# Side-chain replacements in a nanobody against antibiotic biosynthesis monooxygenase

The site on this antibiotic biosynthesis monooxygenase posed a mixed chemical problem. Small nonpolar side chains and exposed backbone lay among charged residues, so a binder had to cover hydrocarbon while leaving polar groups with partners or access to water. All structures and binding outcomes here were predicted by computation, and none was measured.

Target: MIKVLIERVIAEGLEVPYEAAARNILQRAIQSPGYLFGESFIDMQRPNYRFVIVTWQNYHSWERWEQSPERRECLDAFAPLLLEEEKITLLEPL

Starting nanobody: QVQLQESGGGLVQPGGSLRLSCAASGTIIALVGMGWYRQAPGKERELVASIDPDGELLYAESVEGRFTISRDNVKNTLYLQMNSLKPEDTAMYYCRDLRTFSWGQGTQVTVSS

Numbering runs sequentially along each chain and follows no antibody scheme. The site comprised the target's helical R72, D76, A77, A79, P80 and L81, and its loop residues E12, L14 and L82 to E85. In the starting model, the binder's framework Y37 hydrogen-bonded to the backbone of target P80, while its L47 rested against target L14 and P80. Every replacement was made in the binder, on the running best, which was initially the starting design.

## R96K + F101G

In CDR3, R96 hydrogen-bonded to the backbone of target A79 and L82, and F101 lay against target A79, L82, E84 and E85. If both replacements were made, the prediction ran, binding would be compromised. The variant could not be placed reliably on the target. Lysine offers fewer hydrogen-bond donors and glycine leaves no ring, so either change could have been responsible.

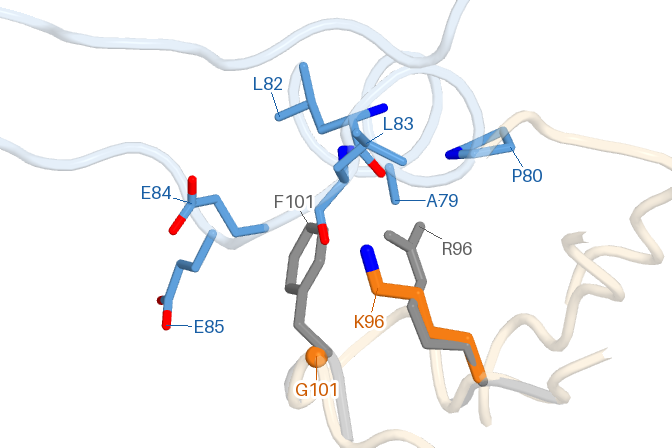
R96K + F101G laid onto the earlier pose near target A79, L82, E84 and E85, with old side chains gray, new ones orange and target residues blue. Only one of the repeated predictions is pictured each time, with dashes for its possible hydrogen bonds; some don't hold up in repeat predictions, and the text doesn't count them.

## E56K + L58F

In CDR2, E56 had no lasting target contact, while L58 touched target P80. When this pair was introduced into the running best, predicted binding declined. No dependable pose emerged, leaving the charge reversal and the bulkier ring both as possible causes.

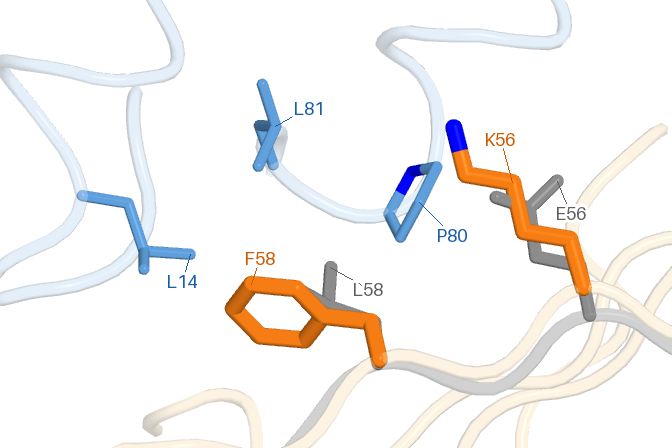
E56K + L58F, shown with target L14, P80 and L81.

## L58E + L98I

L58 met target P80, and L98 in CDR3 covered target A79 and P80. The predicted effect of the pair was that binding became neither stronger nor weaker. I98 kept leucine's partners, while E58 had no steady one. Binder R45 gained a backbone-to-backbone hydrogen bond with target E12, binder E46 settled against the same residue, and F101 reached target L83. These gains may have offset the lost contact, but the starting design remained the running best.

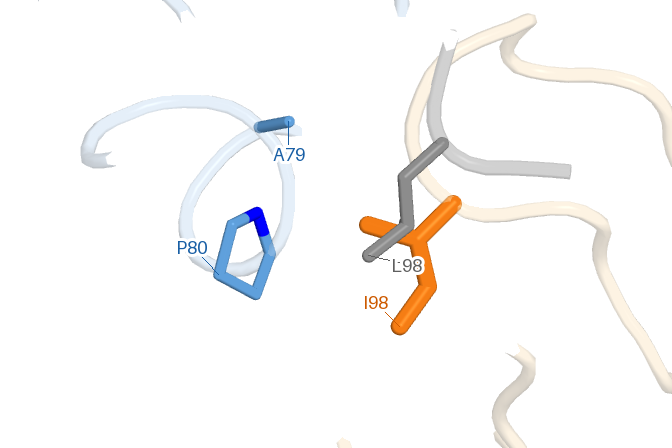
L98I beside target A79 and P80.

## S50I + F101R

S50 in CDR2 only grazed target P80, whereas F101 rested on target A79, L82, E84 and E85. Set against the running best, this variant was predicted to bind more weakly. Its placement was uncertain. Arginine might have been expected to suit the nearby glutamates, but any such benefit apparently failed to cover the loss of the ring, the added bulk at 50, or both.

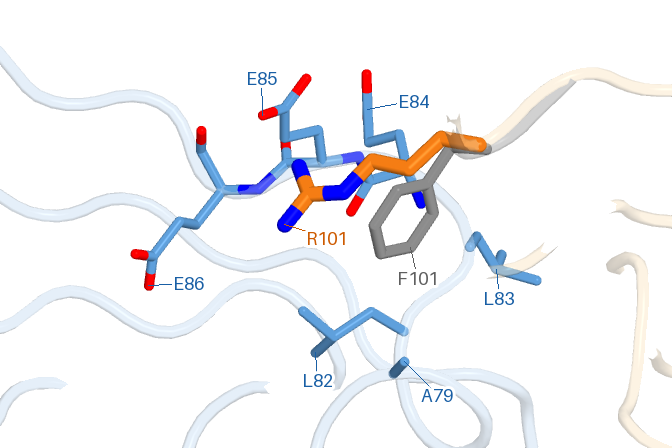
F101R laid onto the earlier pose, with target A79 and L82 to E86.

## L98W + F101R

L98 sat on target A79 and P80, and F101 shared A79 while extending along the following loop. As for this pair, the modelled binder held the target more loosely. Again there was no trustworthy pose. F101R had now appeared in two variants predicted to be weaker, which cast suspicion on it without clearing the large tryptophan.

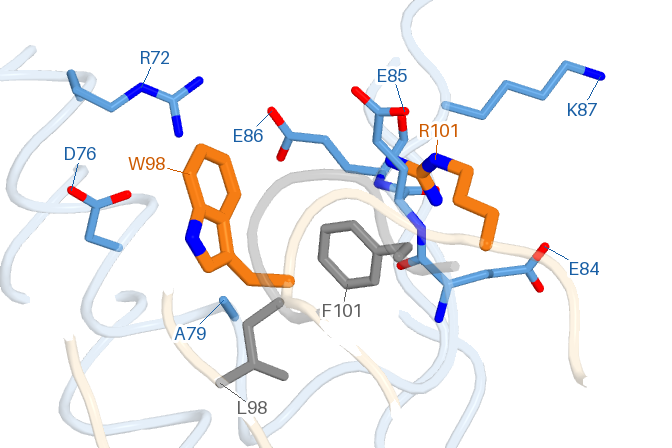
L98W + F101R laid onto the earlier pose, with target R72, D76, A79 and E84 to K87.

## L98E

L98 made nonpolar contact with target A79 and P80. With glutamate in its place, predicted binding was stronger than for the running best. E98 only brushed those residues, while binder S50 now pressed against P80. Position 98 may lie at a wet edge of the interface, where a polar group is more comfortable than hydrocarbon. L98E was carried forward.

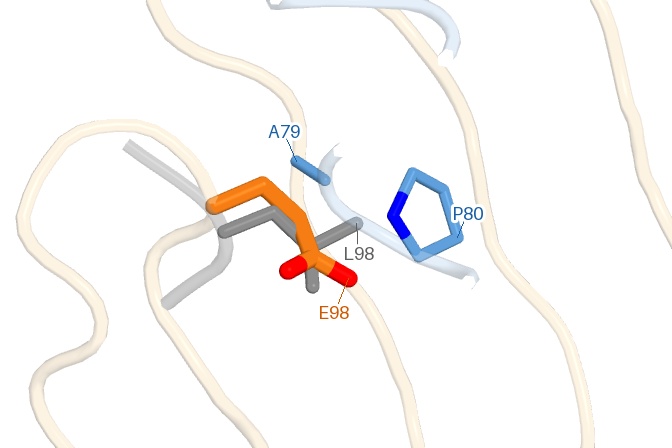
L98E beside target A79 and P80.

## L58A + E98G

L58 lay beside target P80, and E98 skimmed target A79 and P80. If both were trimmed in this way, binding was expected to be severely compromised. The variant found no reliable position. Alanine may have given up useful surface, or glycine may have loosened CDR3; the pairing left this unresolved.

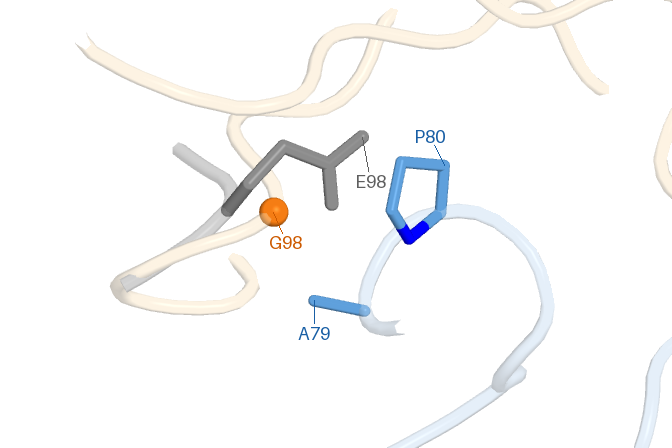
E98G beside target A79 and P80.

## D52N + E98D

D52 in CDR2 had no persistent partner on the target, and E98 lightly touched target A79 and P80. When the two replacements were introduced, predicted binding improved. The shorter D98 nestled against A79, N52 remained out of steady contact, and binder L47 lost its contact with P80. A closer fit at 98 could have helped, as could shedding a negative charge while facing an acidic site. Both replacements entered the running best.

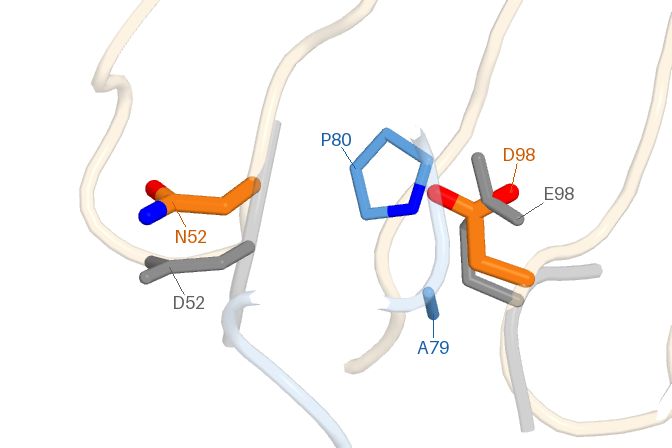
D52N + E98D, shown with target A79 and P80.

## L58H + F101V

L58 by now only grazed target P80 and L81, while F101 still spanned target A79, L82, E84 and E85. The computed effect of this pair was that binding became much weaker. No convincing pose was obtained. Valine is nonpolar but probably too short to cover the same surface as a phenyl ring, although the histidine may also have contributed.

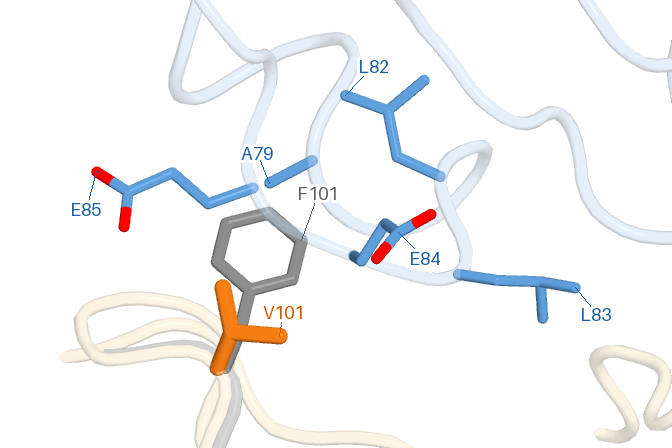
F101V laid onto the earlier pose, with target A79 and L82 to E85.

## L58M

L58 made only glancing contact with target P80 and L81. Compared with the running best, the methionine variant was predicted to bind about the same. M58 leaned on L81, suggesting that one flexible nonpolar chain served as well as another at this margin. Leucine was retained.

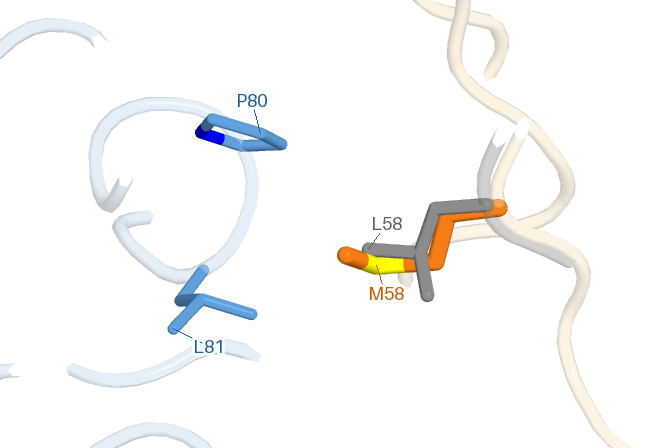
L58M beside target P80 and L81.

## E56D + D98N

E56 still lacked a steady target contact, and D98 rested on target A79. As for these replacements, the binder was predicted to hold the target more tightly. D56 found no partner either, and N98 merely brushed A79 and P80, so the contacts did not explain the gain. Removing a negative charge near an acidic surface was a plausible reason, but it was not tested alone. The pair joined the running best.

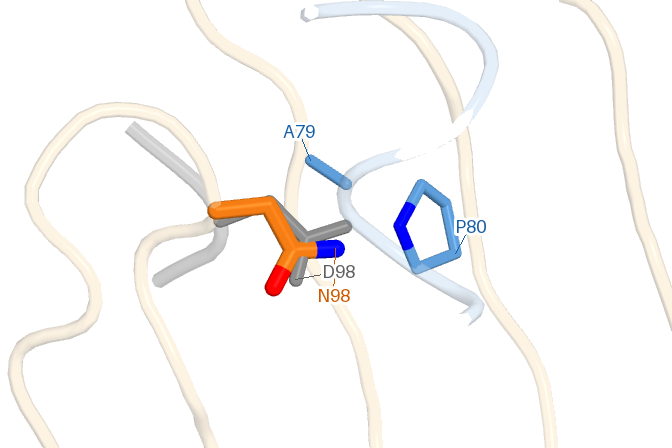
D98N beside target A79 and P80.

## R99M

R99 in CDR3 formed a salt bridge with target D76 while lying close to the like-charged target R72. With methionine there, computed binding was weaker than for the running best. M99 kept no stable contact, although binder N98 moved onto target A79. The attraction to D76 had apparently outweighed any repulsion from R72.

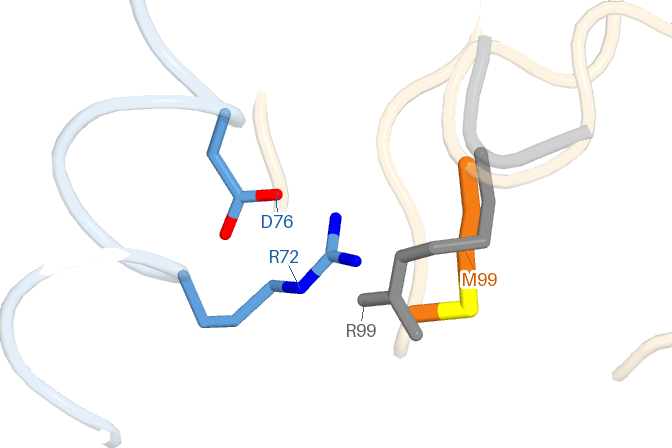
R99M, shown with target R72 and D76.

## R96Y + F101H

R96 now hydrogen-bonded to the backbone of target A79, L82 and L83, and F101 lay over target A79, L82, E84 and E85. If these replacements were made, the modelling indicated, binding would be badly compromised. The variant could not be positioned with confidence. Tyrosine cannot reproduce arginine's spread of donors, and histidine is smaller and more polar than phenylalanine, so either may have undermined the grip on this stretch.

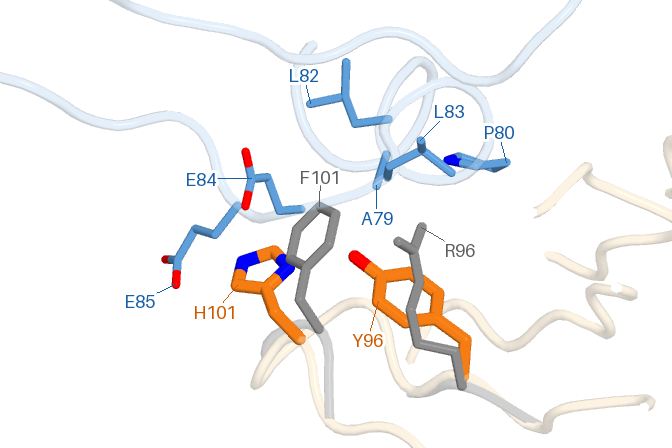
R96Y + F101H laid onto the earlier pose, with target A79, P80 and L82 to E85.

## S50I

S50 sat against target P80. When isoleucine alone was introduced, predicted binding declined sharply. I50 still touched P80, and binder E44 gained a hydrogen bond to target N48, so no lost contact accounted for the drop. A larger, branched side chain may have crowded the proline and shifted the binder.

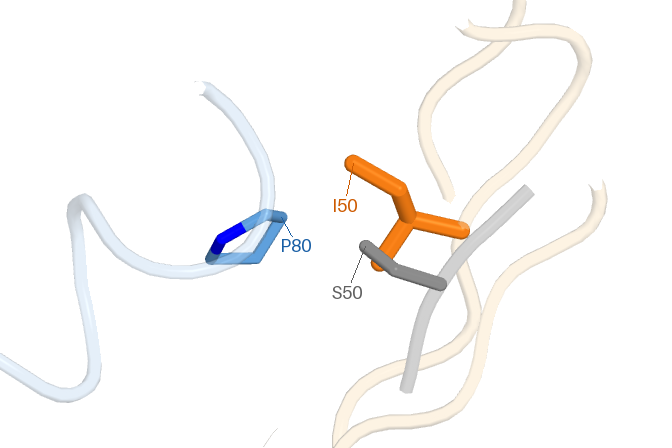
S50I beside target P80.

## R99K + F101N

R99 paired with target D76 near R72, and F101 covered target A79, L82, E84 and E85. The predicted effect of replacing both was that binding became far weaker. No credible pose remained. Lysine kept the charge but not arginine's shape, and asparagine gave up the broad nonpolar face; their shares of the loss could not be separated.

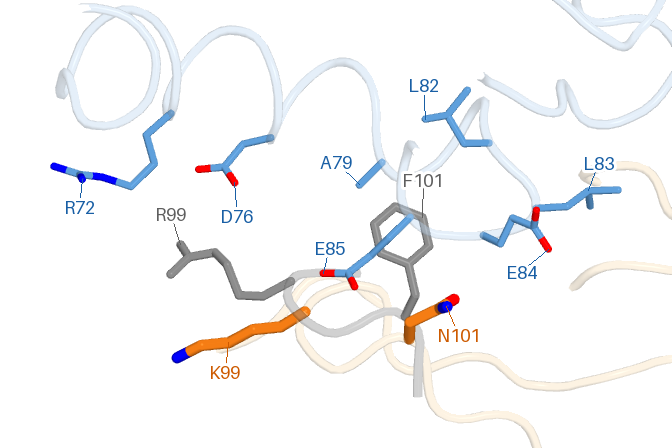
R99K + F101N laid onto the earlier pose, with target R72, D76, A79 and L82 to E85.

## S50T + R99K

S50 contacted target P80, and R99 bridged to target D76. Against the running best, this variant was predicted to bind much more weakly. T50 stayed on P80 and binder R45 reached target L83, but K99 held no steady contact. Positive charge alone seemed insufficient to keep the salt bridge. Threonine, branched like isoleucine, may also have crowded position 50.

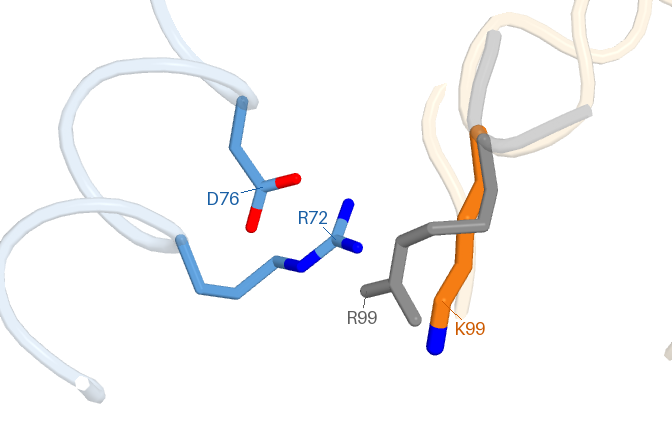
R99K, shown with target R72 and D76.

## R99N

R99 reached the carboxylate of target D76, close to target R72. As for asparagine here, the modelled binder held the target more loosely. N99 had no lasting partner, probably because a short neutral amide could supply neither the reach nor the charge. Arginine was retained.

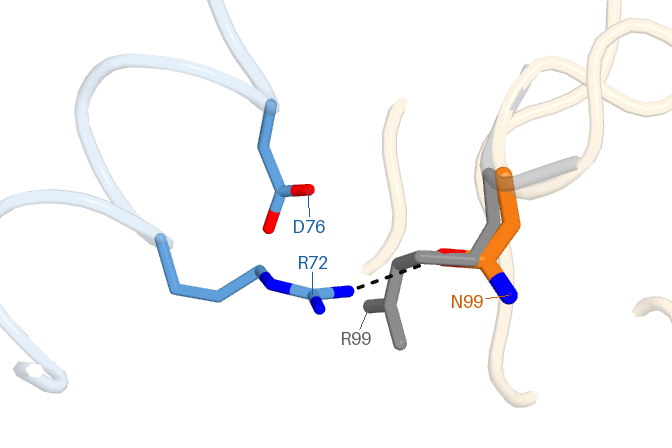
R99N, shown with target R72 and D76.

## The final design and what the target wants

The best design overall was the running best established by E56D + D98N. It differed from the start by D52N + E56D + L98N and was predicted to bind far better, though its modelled interface carried only moderate confidence.

Final nanobody: QVQLQESGGGLVQPGGSLRLSCAASGTIIALVGMGWYRQAPGKERELVASINPDGDLLYAESVEGRFTISRDNVKNTLYLQMNSLKPEDTAMYYCRDNRTFSWGQGTQVTVSS

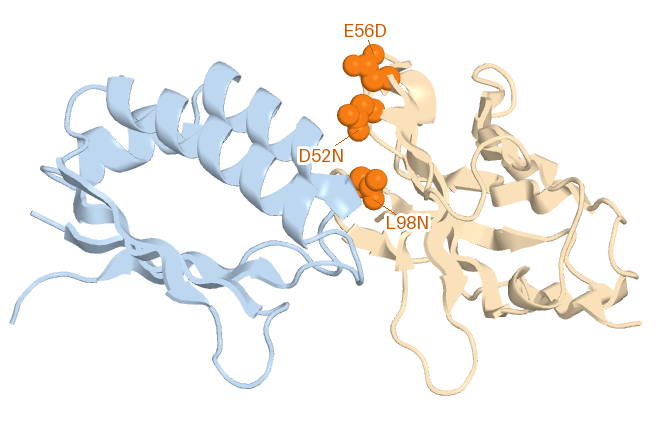
The final complex, with the target pale blue, the binder pale orange and side chains that differ from the start as orange spheres.

The predictions favored a binder that gripped the target from D76 to E85 with a mix of hydrogen bonds, charge and nonpolar contact. Binder R96 bonded to the backbone of target A79, L82 and L83, and F101 laid its ring over target A79, L82, E84 and E85. Every variant replacing either fared worse, although each carried a second replacement. The case for R99 was more direct: methionine or asparagine alone lost the salt bridge to target D76 and weakened predicted binding, and lysine did not preserve that bridge.

Against target P80, the predictions favored a small serine at binder position 50. Binder Y37 bonded to that proline's backbone, L47 met target L14, and P53 met target D76, but these three were never varied.

The predicted gains came at the margins. Position 98 did better with a polar side chain than with leucine, and the best combination had asparagine there, with N52 and D56, whose separate contributions remained unknown. Position 58 accepted methionine as readily as leucine. The predictions argued against branched bulk at 50, against giving up either arginine at 96 or 99, and against trading the phenyl ring at 101 for anything smaller or more polar.